Client: My target is a DUF6310 domain-containing protein from Archangiaceae, possibly just one domain of it: MRYVSAQSNPLGQDWFPPGSAEPRERRPECAPKRVAPKGGNALHNRCADNVPFNAFRGANALVNGKAFDALQVVAGVLWEVKTDNFDSYPQELQDIVLRKNVRDFLVERELARACGFDFRAGVRSATQKAMLETQEPRLRGVVVLMDWC

The starting binder is an antibody Fv: VH: EVQLQESGPSLVKPSQTLSLTCSVTGDSITTGYWSWIRKFPGNKLEYMGYISFNGKTVYHPSLKSRISITRDTSKNQHYLQLSSVTTEDTATYYCANDNNFYWGEGTLVTVSA VL: DIVLTQSPATLSVTPGDSVSLSCRASQSVDDDLHWYQQKSHESPRLLIKYATELASGIPSRFSGSGSGTDFTLSINSVETEDFGMYFCQQGNNFPVTFGGGTKLEIK

Predicted structure:
Amino acid sequence: MRYVSAQSNPLGQDWFPPGSAEPRERRPECAPKRVAPKGGNALHNRCADNVPFNAFRGANALVNGKAFDALQVVAGVLWEVKTDNFDSYPQELQDIVLRKNVRDFLVERELARACGFDFRAGVRSATQKAMLETQEPRLRGVVVLMDWC
Amino acid sequence: EVQLQESGPSLVKPSQTLSLTCSVTGDSITTGYWSWIRKFPGNKLEYMGYISFNGKTVYHPSLKSRISITRDTSKNQHYLQLSSVTTEDTATYYCANDNNFYWGEGTLVTVSA
Amino acid sequence: DIVLTQSPATLSVTPGDSVSLSCRASQSVDDDLHWYQQKSHESPRLLIKYATELASGIPSRFSGSGSGTDFTLSINSVETEDFGMYFCQQGNNFPVTFGGGTKLEIK
Repeated sequence: MRYVSAQSNPLGQDWFPPGSAEPRERRPECAPKRVAPKGGNALHNRCADNVPFNAFRGANALVNGKAFDALQVVAGVLWEVKTDNFDSYPQELQDIVLRKNVRDFLVERELARACGFDFRAGVRSATQKAMLETQEPRLRGVVVLMDWC
Repeated sequence: EVQLQESGPSLVKPSQTLSLTCSVTGDSITTGYWSWIRKFPGNKLEYMGYISFNGKTVYHPSLKSRISITRDTSKNQHYLQLSSVTTEDTATYYCANDNNFYWGEGTLVTVSA
Repeated sequence: DIVLTQSPATLSVTPGDSVSLSCRASQSVDDDLHWYQQKSHESPRLLIKYATELASGIPSRFSGSGSGTDFTLSINSVETEDFGMYFCQQGNNFPVTFGGGTKLEIK
């Protein structure tokens, strides 16, 4: 069982990014803070909460200015979860969604990596995963088909 | 460095088919979205359509009956064909990549009898 | 189709002035709004992507703001090379659409 190792507090947190190859330095923006889940529907929130070993069930993890949907604290992995019904979209909407996914996931991965975390993007559609990875090879190994969702 | 370059005839007669080639270097057309855009006299821009990384196409509804975008992945080129042209199709034609906002140099095509 | 309305159509300024160009969308385009500069006989040059992100190699005197329907391109202290046409473009809805442009010219 893994526990959340970092909580925000008003006294300045001495948390350090996991997995850093450099000597540790204080980076308070990198300490995961529990914040309320924003705007998601029940399906989205359930799929995010059920990320295996998610330390932030019922919450988002605020790291480096971004509220991520889940955090696997032991593995050091931040998650973004997409639960829209991608397969039902007409092609032009699928293509718009894919372009936004690529842009957002690359930005979010860099925000996570700047704090020593890995990043994963959870999707419900095998087609969406395959299209993302083909369209943008840098996302190979980043997009996960969420079997629990 | 990614470069896109348009090529093809600069003069086309009415009722003929306008055909252009976009040659891409520095990136593969099998990733991302590859589009054609034209700029009319008077500085109005029209997005004509695109071919996706998997070869599927989407066209502006106003052009759907006349436009075809195809590709040859072995040459890393994609192509625009616009049939039944009129003088109103006179424009500078650009190819572009929508993911990274790359634009070609543009080629002026004049439709004149 | 989403209509992008740019104003003013022409903006006459002296080098050193600071200016703002407006782009208004007929419905929300979230942050999927991009700004280009185009000089005579050149291809469009990306200035700002996704409303606020400065494109690579663009001077910091350019900045973008807004979201949804109202967007602004700001040029702090216009330089002589900045004169030309400026276009906004949205990618939130197909078909992709462009604004009619603002001409920035020397006074």

How does it sit?

Consultant: The structures and binding changes here are all computed, not measured. Numbering runs sequentially along each chain.

The site is mostly helical. Heavy Tyr33 and Tyr50 hydrogen-bond to target Asp95, while heavy Phe53 rests against target Met131, Thr134 and Gln135. The light chain meets a basic patch: light Asp30 forms a salt bridge with target Lys100, and light Asp31 and Glu53 pair with target Arg103.

Client: Take isoleucine in place of heavy Thr31, which touches target Gln135 and Pro137, and serine in place of light Asp31, which pairs with target Arg103. What happens to affinity?

Consultant: Predicted affinity falls sharply, and no reliable pose emerges. Losing the salt bridge may contribute, but the mutations cannot be separated.

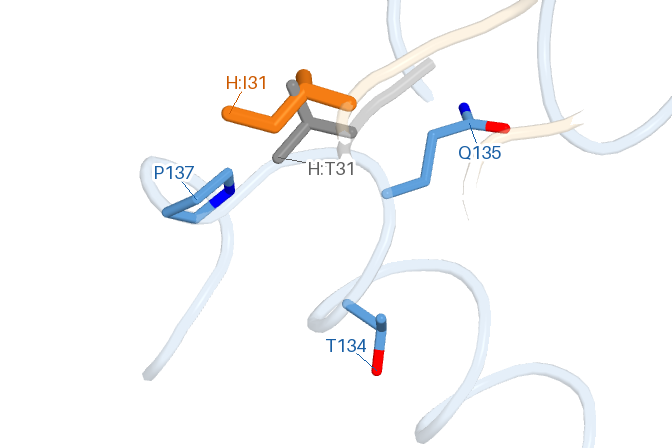
Isoleucine in place of heavy Thr31, with the old side chain gray, the new one orange, and target Thr134, Gln135 and Pro137 blue. In every panel, a dashed line is a polar contact in that particular model; the text follows the consensus of the predictions, so the two can differ.

Client: Is binding gained with lysine in place of heavy Asn54, which grazes target Met131, and glycine in place of light Asp32, which lies against target Lys100?

Consultant: No, a large loss is predicted, with no dependable pose. Both mutations make the binder more positive, which may suit this basic patch poorly.

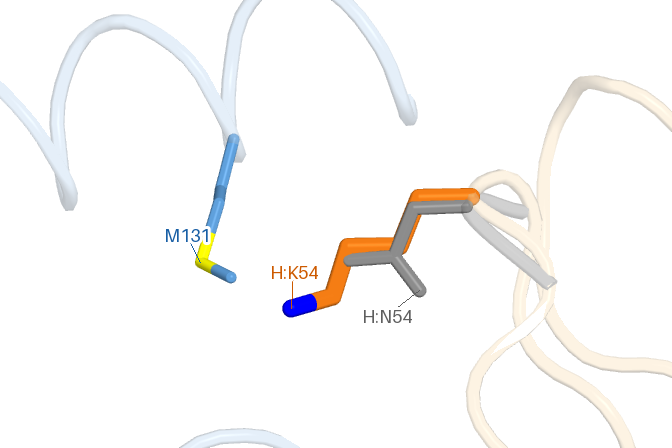
Lysine in place of heavy Asn54 near target Met131, overlaid on the parent's pose.

Client: Would tyrosine in place of heavy Phe53 and threonine in place of light Asp32 strengthen the grip? The old residues meet the target's Met131 patch and Lys100, respectively.

Consultant: No, the modelled grip is much weaker. The binder's placement is uncertain, so contacts cannot explain why.

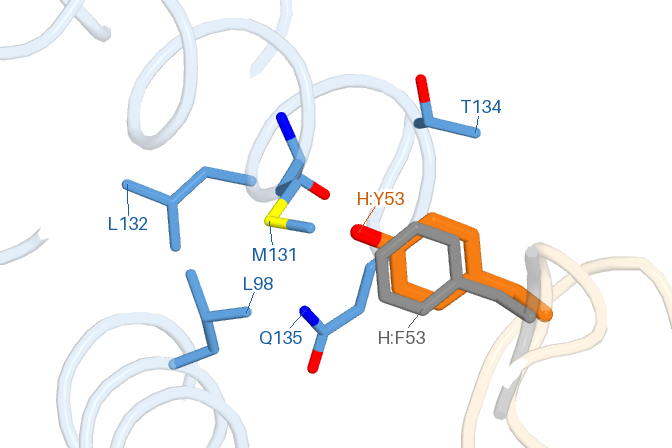
Tyrosine in place of heavy Phe53, overlaid on the parent's pose near target Leu98, Met131 and Gln135.

Client: Do I sacrifice strength with valine in place of that same heavy Phe53, plus phenylalanine in place of light Asn92, which hydrogen-bonds to target Lys100?

Consultant: Yes, a great deal in the prediction, and no pose is convincing. Valine offers less packing surface and phenylalanine's side chain cannot make that bond; either could matter.

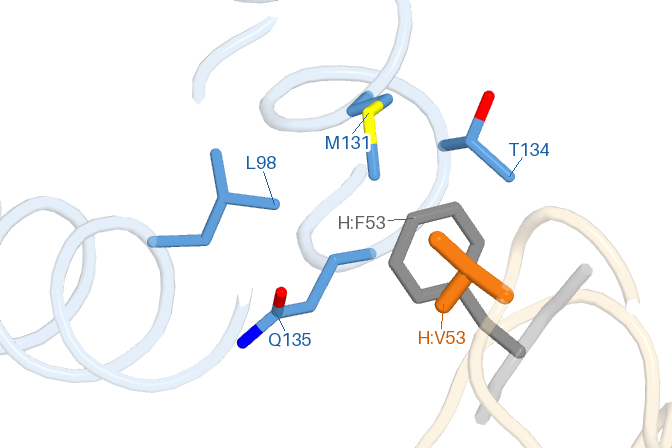
Valine in place of heavy Phe53, with target Leu98, Met131, Thr134 and Gln135.

Client: Evaluate histidine in place of heavy Thr31, beside target Gln135 and Pro137, with isoleucine in place of light Tyr50, which leans on target Arg103.

Consultant: There is no discernible effect on predicted affinity. Both replacements keep those contacts, perhaps explaining the tolerance, and heavy Asp98 gains a salt bridge to target Arg99. The starting design remains the parent.

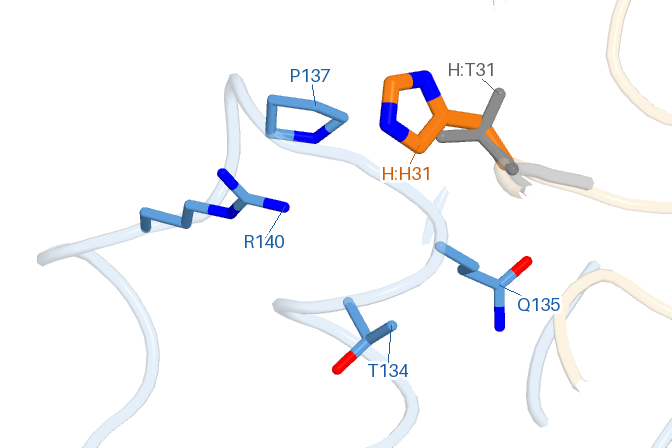
Histidine in place of heavy Thr31, near target Gln135, Pro137 and Arg140.

Client: Does tyrosine in place of heavy Gly32, with valine in place of light Asn93, count as a gain? The originals only brush target Gln135 and Ile96, respectively.

Consultant: Yes, it gains predicted binding and becomes the parent. Heavy Tyr32 makes a backbone-to-backbone hydrogen bond with target Gln135, and both packs against and hydrogen-bonds to target Glu136. Light Val93 remains marginal, so the tyrosine looks the likelier contributor, though it is not tested alone.

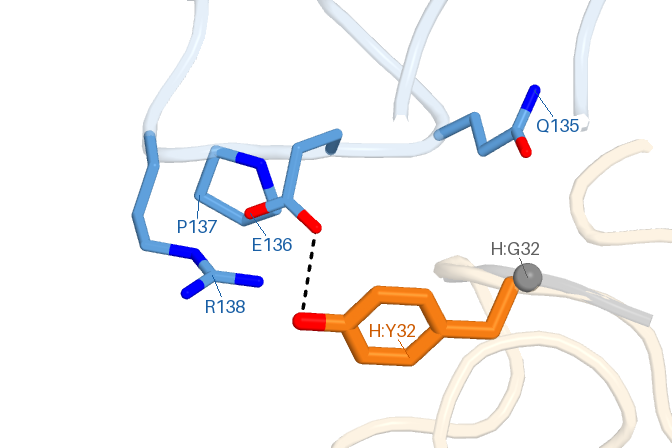
Tyrosine in place of heavy Gly32, beside target Gln135 through Arg138.

Client: Heavy Asn99 now hydrogen-bonds to target Gln135, while light Tyr50 bonds to target Arg99 and touches Arg103. Would leucine in place of heavy Asn99 and threonine in place of light Tyr50 tighten the grip?

Consultant: No, the expected grip is far weaker, without a trustworthy pose. Leucine lacks a polar group and threonine lacks tyrosine's reach, so both bonds are plausibly lost.

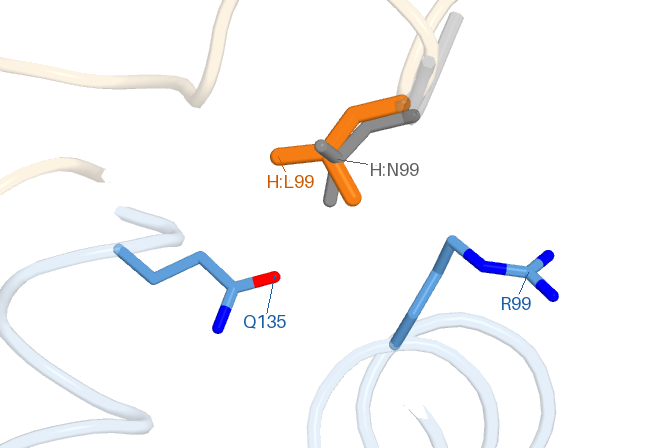
Leucine in place of heavy Asn99, overlaid on the parent's pose near target Arg99 and Gln135.

Client: Is strength sacrificed with asparagine in place of heavy Tyr50, which bonds to target Asp95, and proline in place of light Phe94, which contacts target Glu92?

Consultant: Yes, computed strength drops. Heavy Asn50 makes no lasting contact, light Pro94 meets target Ile96 instead, and heavy Val58 leaves target Gln91. Asparagine is probably too short to reach target Asp95 from there.

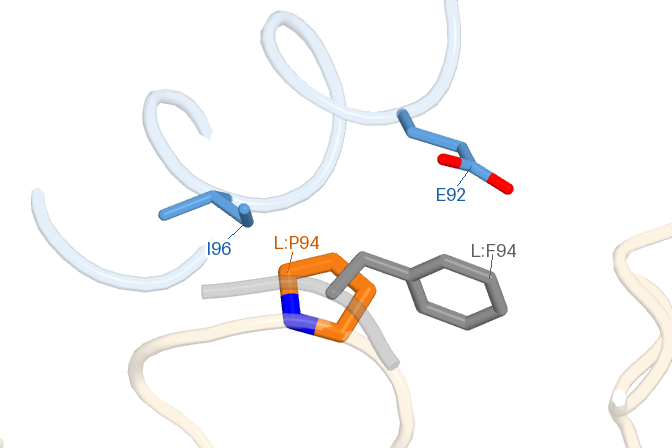
Proline in place of light Phe94, with target Glu92 and Ile96.

Client: How does affinity respond to glycine in place of heavy Tyr32, which holds target Gln135 and Glu136, and threonine in place of heavy Asp98, which skims target Arg99?

Consultant: Predicted affinity decreases steeply, and the pose is unresolved. That fits a useful role for the tyrosine, although removing an acid near target Arg99 could also hurt.

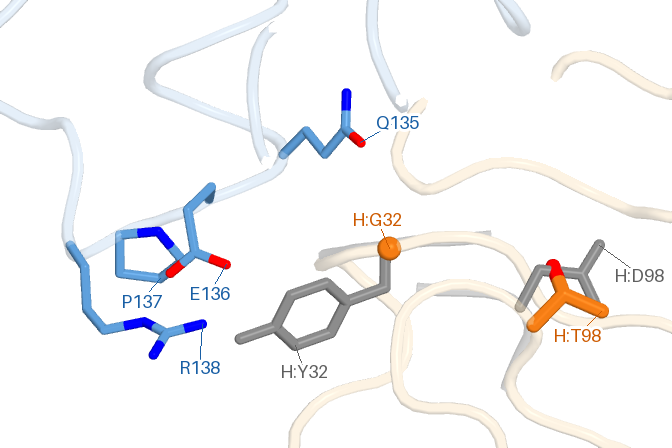
Glycine in place of heavy Tyr32 and threonine in place of heavy Asp98, overlaid on the parent's pose near target Gln135 through Arg138.

Client: Should I expect a gain from asparagine in place of heavy Ser52, which has no consistent contact, and tryptophan in place of light Tyr50, which meets target Arg99 and Arg103?

Consultant: Yes, predicted binding improves, and both carry forward. Heavy Asn52 hydrogen-bonds to target Asp95, and heavy Tyr33 adds a bond to that residue's backbone. Light Trp50 lies against target Arg99, Lys100 and Arg103. A broad aromatic ring suits long cationic side chains, so both mutations may help.

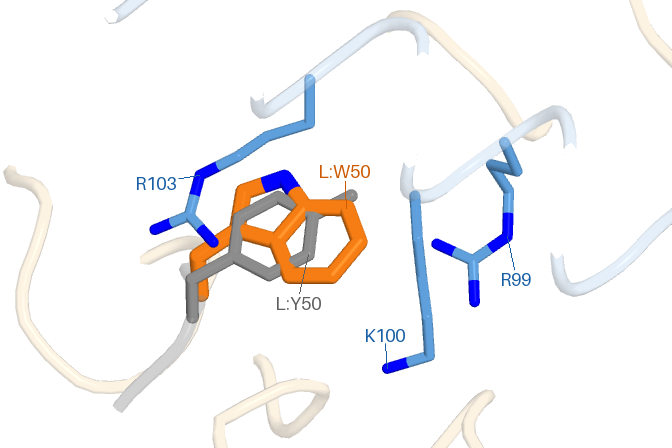
Tryptophan in place of light Tyr50, with target Arg99, Lys100 and Arg103.

Client: Would tyrosines in place of heavy Asn52 and Asn99, which bond to target Asp95 and Gln135 respectively, strengthen the hold?

Consultant: No, the modelled hold weakens greatly. Both tyrosines bond to target Gln135, but heavy Tyr32 and Tyr33 lose their bonds to the target's backbone, and heavy Thr31 leaves target Pro137. The larger rings may displace their neighbours.

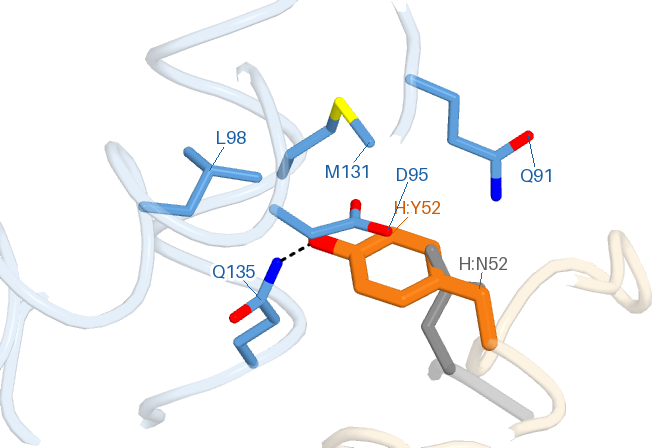
Tyrosine in place of heavy Asn52, near target Asp95, Met131 and Gln135.

Client: Consider phenylalanine in place of heavy Tyr33, arginine in place of heavy Asn52 and proline in place of light Val96. The first two originals bond to target Asp95; the third has no stable contact. Does this cost strength?

Consultant: Yes, predicted strength declines. Heavy Arg52 forms a salt bridge with target Asp95, heavy Phe33 keeps its packing without hydrogen bonds, and light Pro96 stays uninvolved. Arginine also contacts target Gln91 while heavy Lys56 loses it, hinting at crowding.

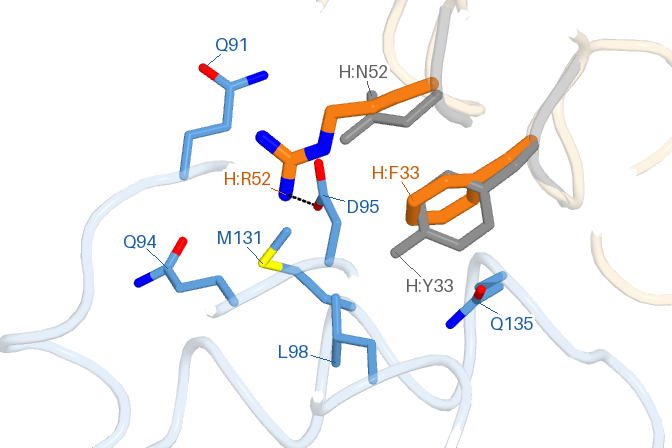
Phenylalanine in place of heavy Tyr33 and arginine in place of heavy Asn52, near target Gln91, Asp95 and Gln135.

Client: Assess glutamate in place of light Asp32, now salt-bridged to target Arg99 and Lys100, with phenylalanine in place of light Asn92, bonded to that lysine.

Consultant: Computed affinity drops substantially. Light Glu32 has no steady partner, light Phe92 merely grazes target Ile96, and light Trp50 loses target Arg99. New salt bridges elsewhere do not compensate, suggesting that geometry matters here as well as charge.

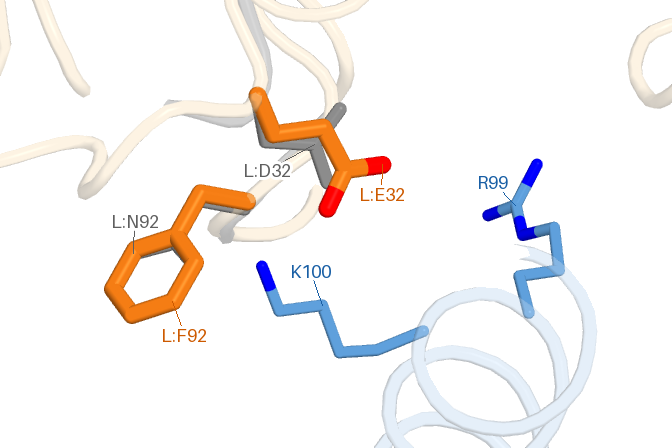
Glutamate in place of light Asp32 and phenylalanine in place of light Asn92, with target Arg99 and Lys100.

Client: Is there a gain with phenylalanine in place of heavy Tyr33, asparagine in place of light Val93 and isoleucine in place of light Phe94? The tyrosine bonds to target Asp95; both light residues just brush target Ile96.

Consultant: Yes, a gain is predicted, making this the parent. Light Ile94 packs against target Glu92 and Ile96, while the restored light Asn93 stays peripheral. Heavy Phe33 still rests on target Asp95 and Gln135, so the hydroxyl appears dispensable here. Isoleucine's branched shape may fit the helix better, but its share is not isolated.

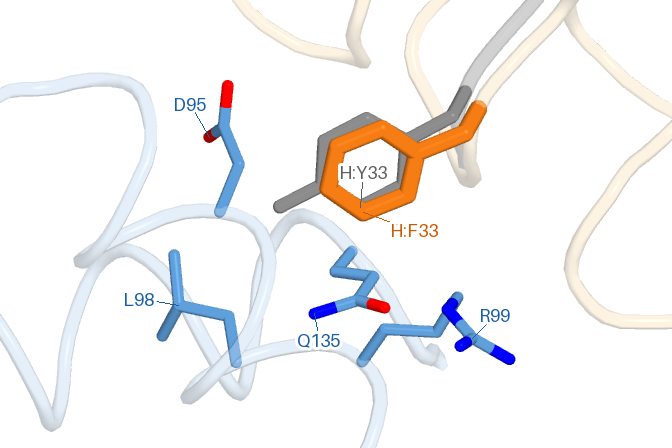
Phenylalanine in place of heavy Tyr33, with target Asp95, Leu98, Arg99 and Gln135.

Client: Would valine in place of heavy Tyr32, bonded to target Gln135 and Glu136, and histidine in place of heavy Asn52, bonded to target Asp95, firm the grip?

Consultant: No, the predicted grip loosens markedly. Heavy Val32 only packs against target Gln135, heavy His52 makes glancing contacts, and heavy Thr31, Phe53 and Asn99 each lose an interaction. Missing hydrogen bonds at both positions probably contribute.

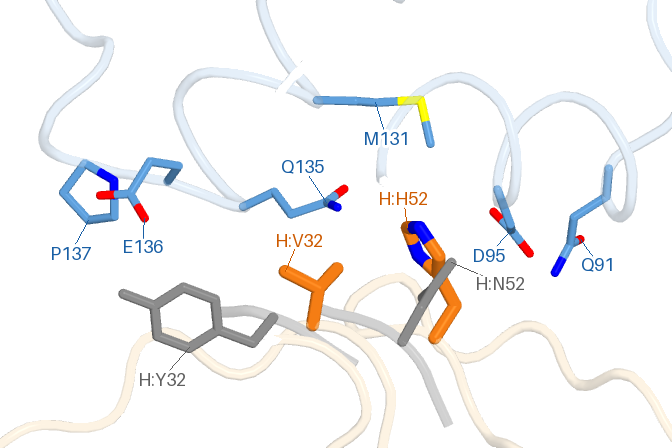
Valine in place of heavy Tyr32 and histidine in place of heavy Asn52, near target Asp95, Gln135 and Glu136.

Client: Is strength given up with aspartate in place of that same heavy Tyr32, and isoleucine in place of heavy Phe53, which covers target Leu98, Met131, Thr134 and Gln135?

Consultant: Yes, the expected loss is large. Heavy Asp32 finds no stable contact, perhaps repelled by target Glu136, and heavy Ile53 misses target Leu98. Heavy Thr31 also parts from target Pro137, and light Asp30 from target Lys100.

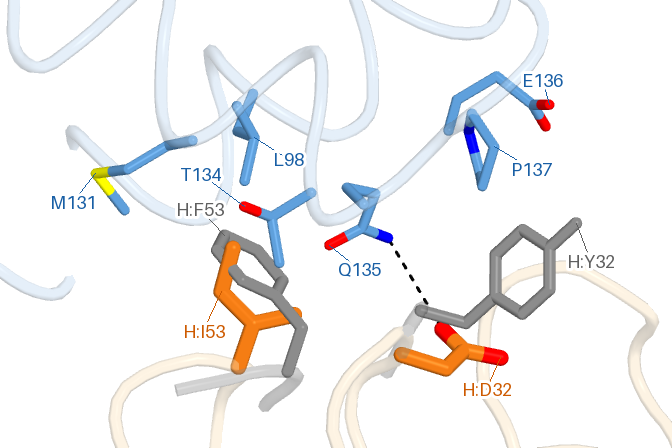
Isoleucine in place of heavy Phe53 and aspartate in place of heavy Tyr32, near target Leu98, Met131 and Glu136.

Client: What is the effect of tryptophan in place of heavy Tyr32, which holds target Gln135 and Glu136, and tyrosine in place of light Trp50, which spans the basic patch?

Consultant: Predicted affinity is far lower. Heavy Trp32 keeps the backbone bond but loses target Glu136, and light Tyr50 touches only target Arg103. Light Asp30 and Asp32 each lose a salt bridge. These aromatics seem not to be freely interchangeable.

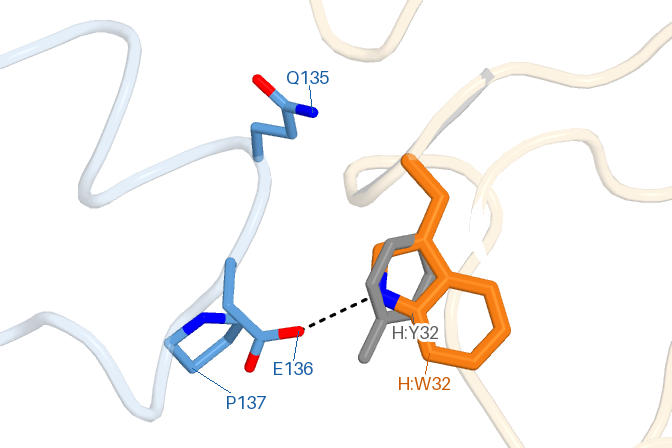
Tryptophan in place of heavy Tyr32, with target Gln135, Glu136 and Pro137.

Client: Which design comes out best overall?

Consultant: The current parent, predicted to bind far better than the start. It differs by heavy Tyr32, Phe33 and Asn52, and light Trp50 and Ile94: VH: EVQLQESGPSLVKPSQTLSLTCSVTGDSITTYFWSWIRKFPGNKLEYMGYINFNGKTVYHPSLKSRISITRDTSKNQHYLQLSSVTTEDTATYYCANDNNFYWGEGTLVTVSA VL: DIVLTQSPATLSVTPGDSVSLSCRASQSVDDDLHWYQQKSHESPRLLIKWATELASGIPSRFSGSGSGTDFTLSINSVETEDFGMYFCQQGNNIPVTFGGGTKLEIK

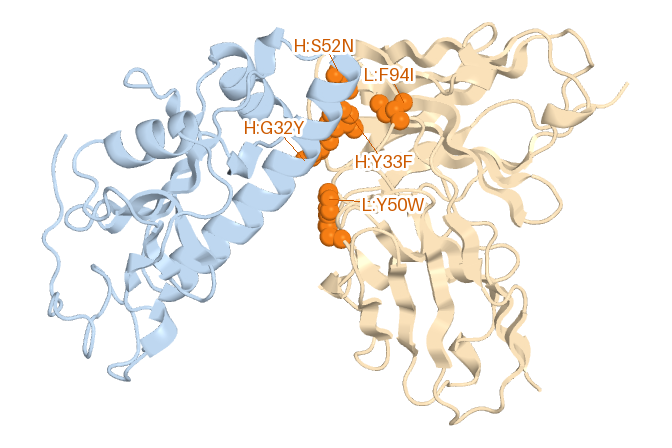
The final complex, with the target pale blue, the binder pale orange, and side chains that differ from the start as orange spheres.

Client: So what does this target want from a binder?

Consultant: Mutations come in groups here, so individual preferences are inferences. Against target Arg99, Lys100 and Arg103, the predictions favor a broad ring at light Trp50, acids at light Asp30, Asp31, Asp32 and Glu53, and an amide at light Asn92.

Around target Gln135 and Glu136, they favor hydrogen bonds from heavy Tyr32 and Asn99, with heavy Phe53 covering target Leu98 and Met131. At target Asp95, they favor bonds from a long heavy Tyr50 and a compact heavy Asn52, plus a ring at heavy position 33. Light Ile94 supplies nonpolar packing against target Ile96.

They disfavor bulky residues at heavy position 52, replacing heavy Tyr32, Phe53 or Asn99, and disturbing light Asp32 or Asn92, even when the charge is kept.